Target, an HTH-like domain-containing protein from Actinomycetes (possibly one domain of it): MSRFQFVADHLHAFEVKWLCALVEVARSSFYAWLAGADGRAAREAADQVLAERIRVVHDEDNTYGAPRITAELNDGVPDGERVNHKRVARVMRSHGIAGYRRRRRENHGG

Starting design, a 63-residue minibinder: SPFIPLVTALLTLMGIDPKPVIKEFKKEGYKKDVLIKLVLKALSKKSKKAAKKFLKAFEEMQQ

Predicted starting complex, target first:
């Protein structure tokens, strides 16, 4: 548990300035941490929405990896609204979505 | 009392088992002065610097 999380967990019962003094953090640093936490929560929610979109494409063909899923998601989408394949890959990894091969190729040189 | 969750979290953050402190606090009738003394004693065993910081914070709270 971080010192900032300690302040956030108890601010309803104690003054923020007192809690910050107790764990030796600046109030400005705590508020900057909160703003980042709000941004992280918003990004996590957006990632969940993207994960559902990825699952729809992946359920149609579970051999698709991130580049192919990204192409499918971006089909017919304006450039300003397109998703980046690195973000798709990250979301797939964090949500347990993998591109499976339908079968292994037989080795010929081995 | 909001002090139980606070002290539990603070001692845990400092690597100190809060259970003996909370048990004695409850046994003594939930008196804040007793809790402060128990926390200071526990912190002093780990770090006298941490105990002094805690005491200073509580003195500022009383102002």
């Amino acid at each position: 548990m971080s010192r900032f999380q300690f302040v956030a967990d108890h601010l309803h019962a104690f003054e923020v300035k007192w809690l910050c003094a107790l764990v030796e953090v600046a109030r400005s640093s705590f508020y900057a941490w909160l703003a980042g936490a709000d941004g992280r929560a918003a990004r996590e929610a957006a990632d969940q929405v993207l994960a559902e979109r990825i699952r729809v494409v992946h359920d149609e063909d579970n051999t698709y990896g991130a580049p192919r899923i990204t192409a499918e998601l971006n089909d017919g989408v304006p450039d300003g609204e397109r998703v980046n394949h690195k973000r798709v890959a990250r979301v797939m990894r964090s949500h347990g979505i993998a591109g499976y091969r339908r079968r292994r190729r037989e080795n010929h040189g081995g | 009392s909001p002090f139980i969750p606070l002290v539990t979290a603070l001692l845990t953050l400092m690597g100190i088992d809060p259970k003996p402190v909370i048990k004695e606090f409850k046994k003594e009738g939930y008196k804040k002065d007793v809790l402060i003394k128990l926390v200071l004693k526990a912190l002093s065993k780990k770090s006298k610097k941490a105990a002094k910081k805690f005491l200073k914070a509580f003195e500022e709270m009383q102002q």

The site on the target was largely helical, with a nonpolar surface formed by Phe6, Phe14, Trp18, Leu19, Leu22 and Val23 and polar residues including Arg3, Asp9, His10 and Glu24. The starting binder met it with helices 1 and 4. Every structure and binding outcome here was computed, and none was measured. Each design was built from, and compared with, the best one so far, called the reference.

## Design 1: position 3

The swap p.Phe3Val left predicted binding about the same. Phe3, in binder helix 1, had rested against target Phe14, which the smaller valine only grazed, and binder Pro5 lost a backbone hydrogen bond to target His10. Neither contact appeared essential. The starting design remained the reference.

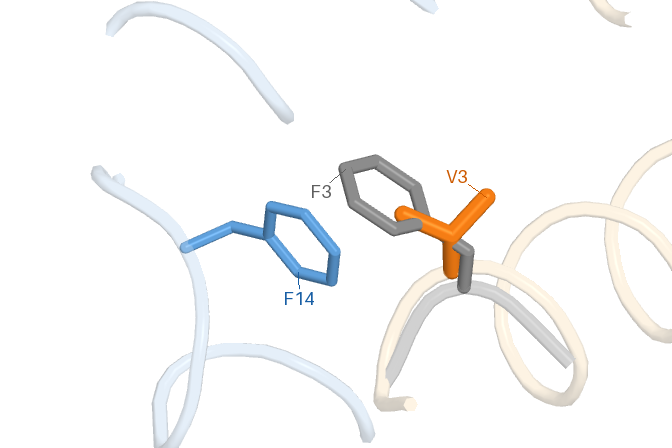
The p.Phe3Val swap beside target Phe14, with the old side chain gray, the new one orange and target residues blue. Dashes in these pictures mark polar contacts in a single prediction; the text follows the consensus of the predictions, so the two can differ.

## Design 2: positions 58 and 60

Together, p.Phe58Trp and p.Glu60Tyr were computed to be neutral. In binder helix 4, Trp58 retained little of the contact Phe58 had made with target Trp18, while Tyr60 reached target Lys17 from a position that had lacked a steady partner. The effects may have offset each other or both been small. Neither swap was kept.

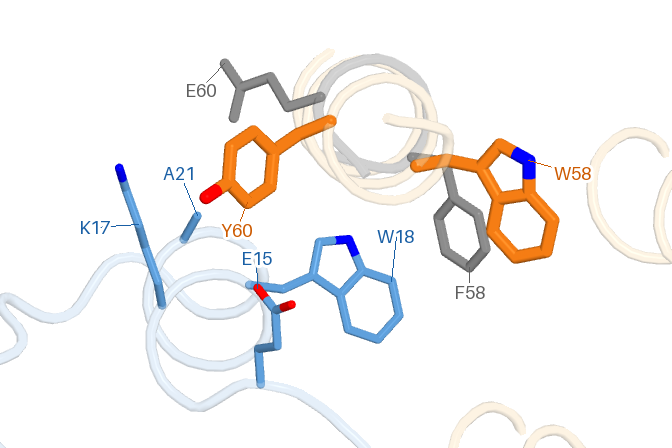
The p.Phe58Trp and p.Glu60Tyr swaps with target Glu15, Lys17, Trp18 and Ala21.

## Design 3: position 10

The swap p.Leu10Ala was predicted to impair binding. Leu10, in binder helix 1, had lain against target Phe6 and Leu22; with alanine, the binder could not be placed reliably. A methyl group was probably too small to cover this nonpolar patch, and leucine stayed.

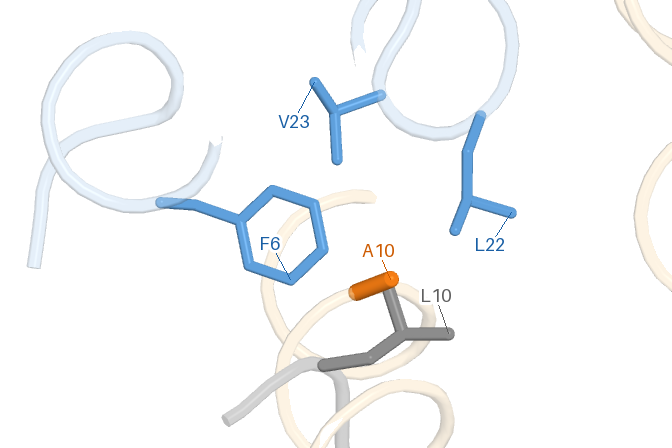
The p.Leu10Ala swap with target Phe6, Leu22 and Val23.

## Design 4: position 10

With p.Leu10Phe, the modelled interface improved. The phenylalanine preserved leucine's contacts with target Phe6 and Leu22 and extended to Val23. Taken with the alanine result, this suggested that the patch rewarded a large hydrophobic side chain able to bury more of it. This design became the reference.

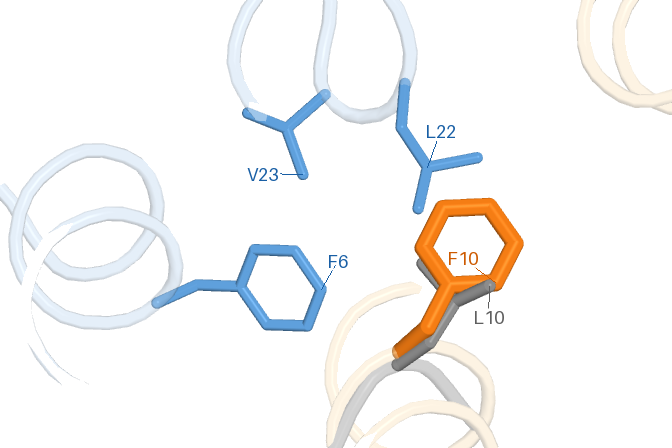
The p.Leu10Phe swap with target Phe6, Leu22 and Val23.

## Design 5: position 13

The swap p.Leu13Phe was computed to be unfavorable. Both side chains touched target Arg3 from binder helix 1, but binder Phe10 now lost target Val23 and binder Phe58 lost target Trp18. The rigid ring may have disturbed the seating of the binder without adding useful contact. Leu13 was retained.

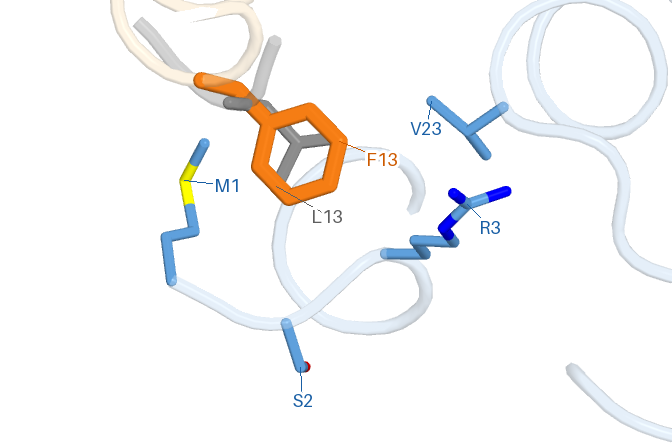
The p.Leu13Phe swap with target Met1, Ser2, Arg3 and Val23.

## Design 6: positions 9 and 53

Combining p.Ala9Asp with p.Lys53Arg was predicted to improve binding. In helix 1, binder Ala9 had touched only target Phe6; aspartate added Met1 and His10 and hydrogen-bonded to the histidine, despite lying near the like charge of the target's own Asp9. In helix 4, Arg53 maintained the lysine's salt bridge to target Glu24 and also lay against Ala21 and Leu22. Binder Met61 gained target Phe14. Either swap could have supplied the benefit, and both entered the reference.

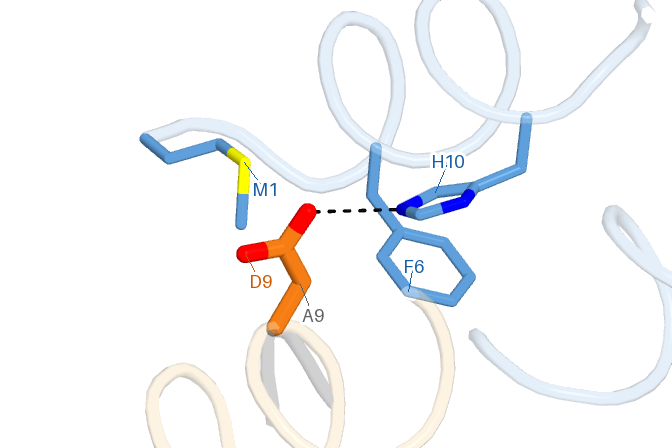
The p.Ala9Asp swap with target Met1, Phe6 and His10.

## Design 7: position 9

The modelled interface deteriorated with p.Asp9Glu. Glutamate still touched target Met1 and Phe6, hydrogen-bonded to His10 and sat near target Asp9, but it no longer nestled against the histidine. With the charge unchanged, the extra methylene probably made for a poorer fit. Aspartate stayed in the binder.

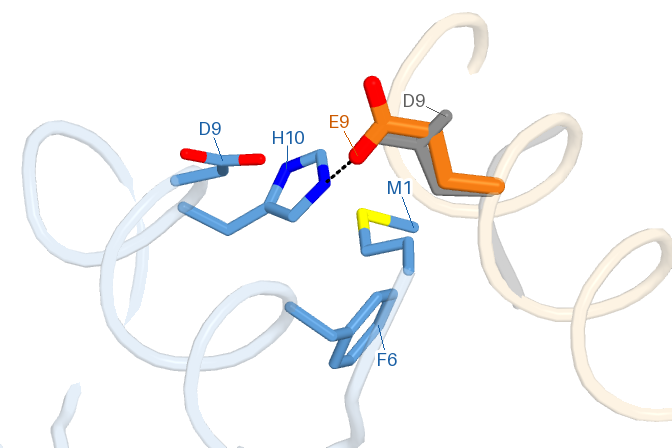
The p.Asp9Glu swap with target Met1, Phe6, Asp9 and His10.

## Design 8: position 13

The swap p.Leu13Tyr was predicted to impair binding and was not kept. In the current reference, binder Leu13 lay against target Met1 and Phe6; tyrosine exchanged these for Arg3 and Val23. As with phenylalanine, an aromatic ring seemed to suit this position less well than a smaller, branched chain.

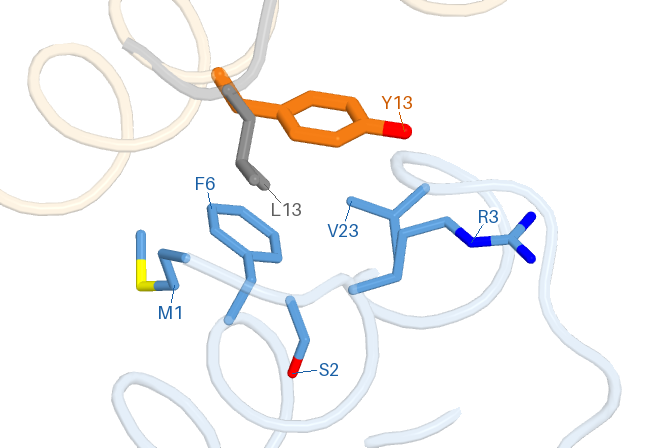
The p.Leu13Tyr swap with target Met1, Ser2, Arg3, Phe6 and Val23.

## Design 9: position 58

Predicted binding hardly changed with p.Phe58Tyr. Binder Phe58 by now only brushed target Trp18, and tyrosine had no consistent target contact, so there was apparently little to lose. The reference stood.

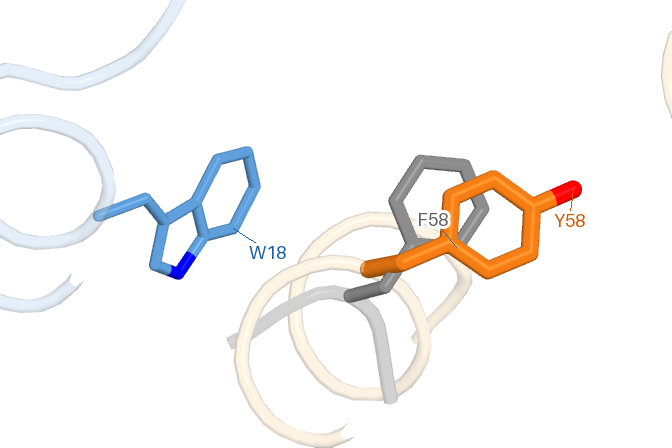
The p.Phe58Tyr swap beside target Trp18.

## Design 10: position 57

The swap p.Ala57Phe was computed to be favorable. Ala57, in binder helix 4, had touched target Trp18 and made a backbone hydrogen bond to it. Phenylalanine lacked that bond but engaged Phe14, Trp18, Leu19 and Leu22, probably filling hydrophobic space that alanine had left open. Binder Leu13 gained target Val23, and binder Glu60 gained target Trp18 as Leu6 and Met61 lost it. This design became the reference.

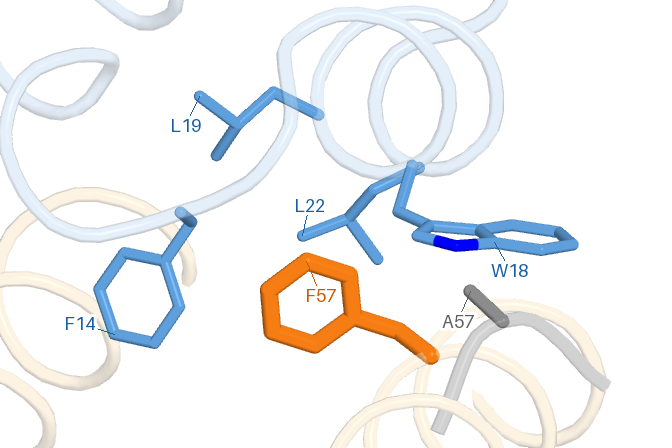
The p.Ala57Phe swap with target Phe14, Trp18, Leu19 and Leu22.

## Design 11: positions 10 and 13

With p.Phe10Tyr and p.Leu13Glu, the modelled interface deteriorated sharply. Binder Tyr10 kept the contacts with target Phe6, Leu22 and Val23, but Glu13 lost Val23 and only skimmed Arg3 and Phe6, all of which leucine had engaged. Binder Arg53 also lost target Leu22. Placing a hydroxyl and a charge against a mostly nonpolar surface was probably costly, although their effects could not be separated. Both were discarded.

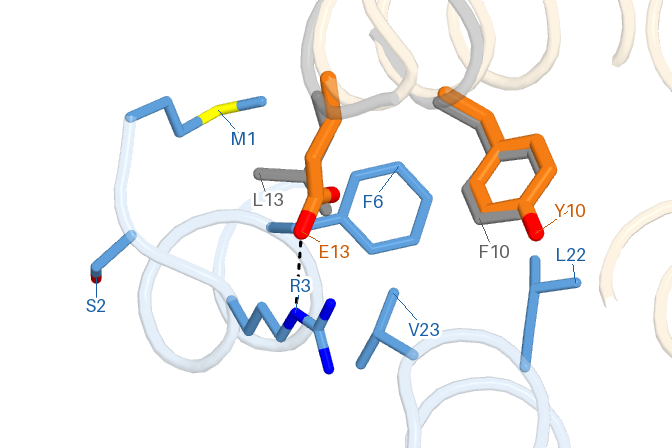
The p.Phe10Tyr and p.Leu13Glu swaps with target Met1, Ser2, Arg3, Phe6, Leu22 and Val23.

## Design 12: position 5

The swap p.Pro5Ala was computed to be neutral and was not carried forward. Proline and alanine alike made only marginal contact with target His10, consistent with a peripheral role for this helix 1 position.

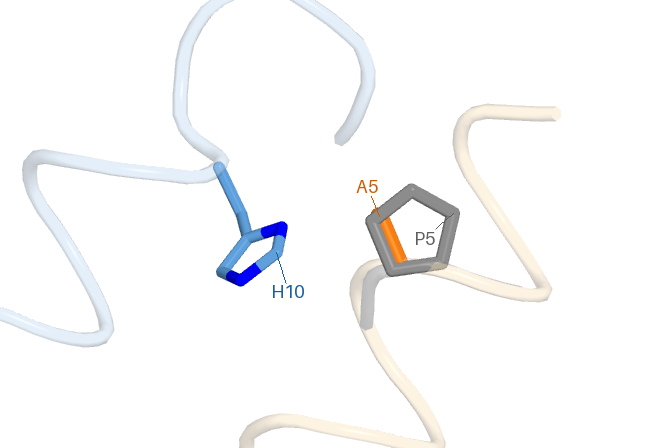
The p.Pro5Ala swap beside target His10.

## Design 13: position 52

The swap p.Lys52Arg made no appreciable difference to predicted binding. Neither basic residue steadily contacted the target from this spot in helix 4. Binder Met61 regained target Trp18 without evident benefit, and Lys52 stayed.

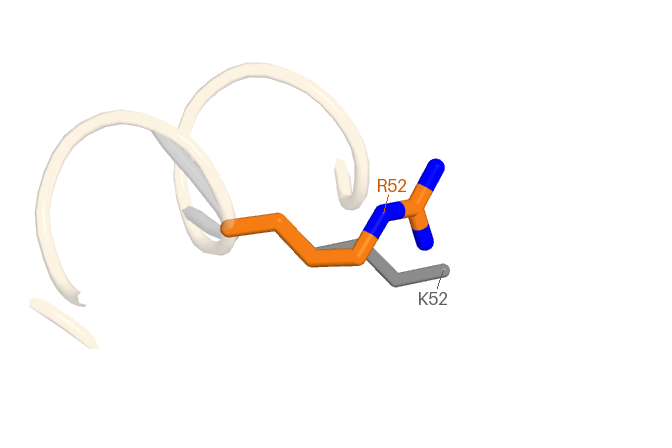
The p.Lys52Arg swap, with no target residue close enough to be drawn.

## Design 14: positions 6 and 60

The pair p.Leu6Tyr and p.Glu60Phe was computed to be strongly unfavorable. In binder helix 1, Tyr6 kept leucine's contacts with target Phe6, His10 and Phe14 and added Leu22, while Phe60 touched target Trp18 as glutamate had. However, binder Pro2 and Phe3 both lost target Phe14, and Pro2 lost Ala13. The bulkier tyrosine may have pushed the start of the helix away, but neither swap was tested alone. Neither was kept.

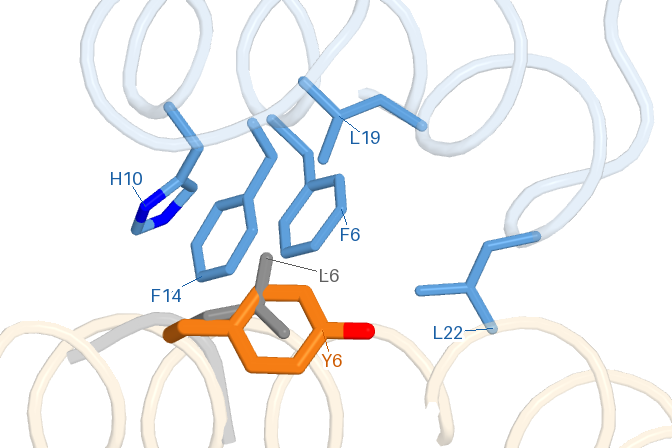
The p.Leu6Tyr swap with target Phe6, His10, Phe14, Leu19 and Leu22.

## Design 15: position 22

Predicted binding was essentially unchanged by p.Ile22Val. This position in binder helix 2 had no steady target contact with either residue. Binder Leu13 lost target Arg3 and Val23, at no apparent cost. The reference was retained.

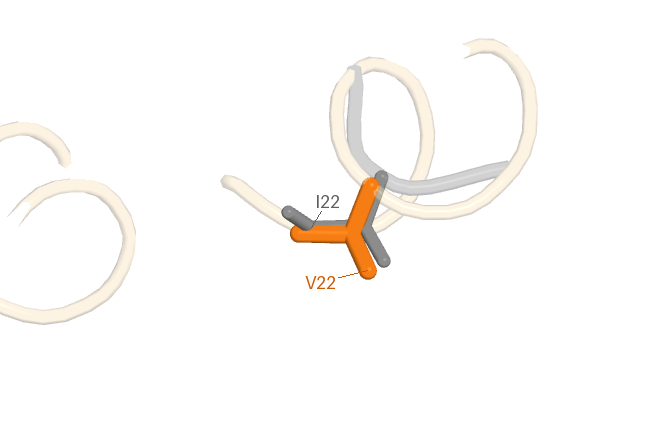
The p.Ile22Val swap, with no target residue close enough to be drawn.

## Design 16: positions 2 and 60

The modelled interface held level with p.Pro2Ala and p.Glu60Ala. Binder Ala2 kept target Phe14 but lost proline's contact with Ala13. Binder Ala60 still touched target Trp18, which binder Met61 also regained. Neither original side chain appeared critical, and the reference did not change.

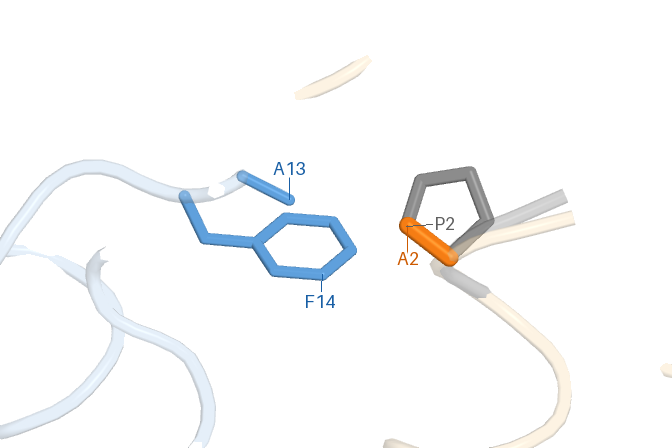
The p.Pro2Ala swap with target Ala13 and Phe14.

## Design 17: position 39

The swap p.Val39Ala was computed to be neutral. Neither residue made lasting contact with the target from binder helix 3, so the smaller side chain presumably removed nothing from the interface. Valine was kept.

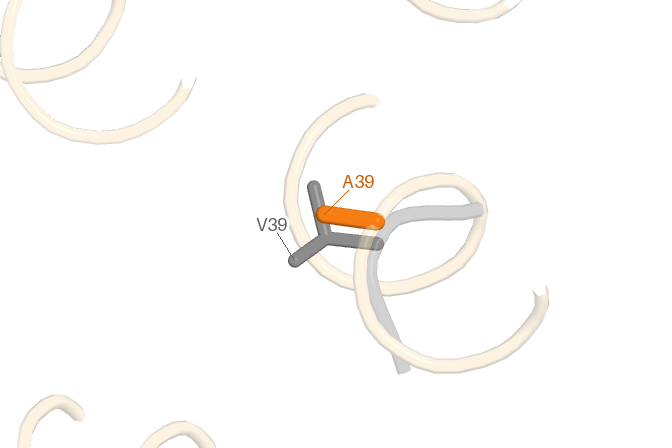
The p.Val39Ala swap, with no target residue close enough to be drawn.

## Design 18: positions 6 and 9

Together, p.Leu6Ala and p.Asp9Val were predicted to impair binding severely. Binder Leu6 had covered target Phe6, His10 and Phe14, and binder Asp9 had hydrogen-bonded to His10; without them, no reliable bound arrangement emerged. Lost nonpolar bulk, the missing hydrogen-bond partner or both could have been responsible. The swaps were discarded.

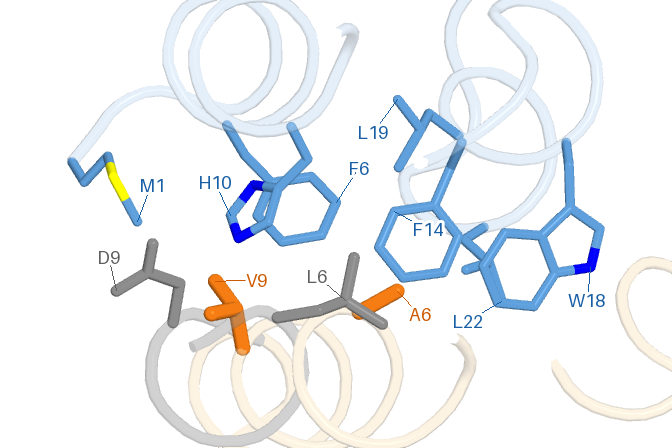
The p.Leu6Ala and p.Asp9Val swaps with target Met1, Phe6, His10, Phe14, Trp18, Leu19 and Leu22.

## Final design

The best overall was design 10, which carried p.Ala9Asp, p.Leu10Phe, p.Lys53Arg and p.Ala57Phe. Its interface was modelled with confidence, and its predicted binding was far better than that of the starting design.

Final sequence: SPFIPLVTDFLTLMGIDPKPVIKEFKKEGYKKDVLIKLVLKALSKKSKKAAKRFLKFFEEMQQ

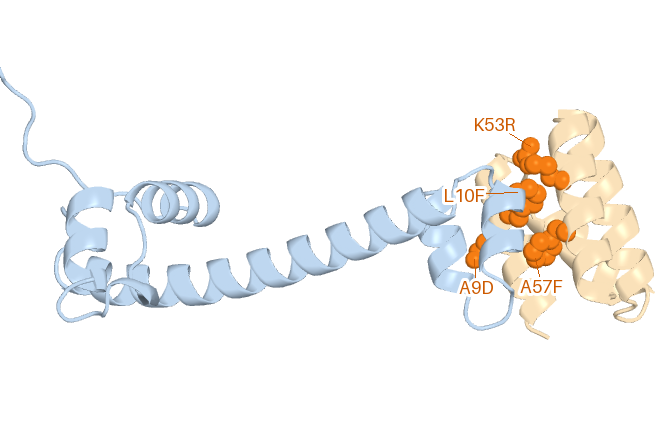
The final complex, with the target pale blue, the binder pale orange and side chains that differ from the start shown as orange spheres.

The predictions favored large hydrophobic side chains at binder positions 10 and 57, where single swaps gave the clearest evidence. Phe10 covered target Phe6, Leu22 and Val23, and Phe57 covered target Phe14, Trp18, Leu19 and Leu22. Leucine was preferred to aromatic residues at binder position 13. It also appeared suitable at position 6, although replacements there were tried only in pairs.

Among polar residues, the predictions favored binder Asp9, hydrogen-bonded to target His10, together with Arg53, which in the final model formed a salt bridge to target Glu24 and a hydrogen bond to the backbone of target Leu22. Their individual shares of the gain were not resolved, but aspartate outperformed the longer glutamate at position 9.

The swaps tried at binder positions 2, 3, 5, 22, 39, 52 and 58 made little predicted difference, and position 60 tolerated tyrosine or alanine in paired swaps. The predictions argued against shrinking position 10, placing a ring at 13, making 10 and 13 polar together, combining Tyr6 with Phe60, or replacing Leu6 and Asp9 together with small nonpolar residues.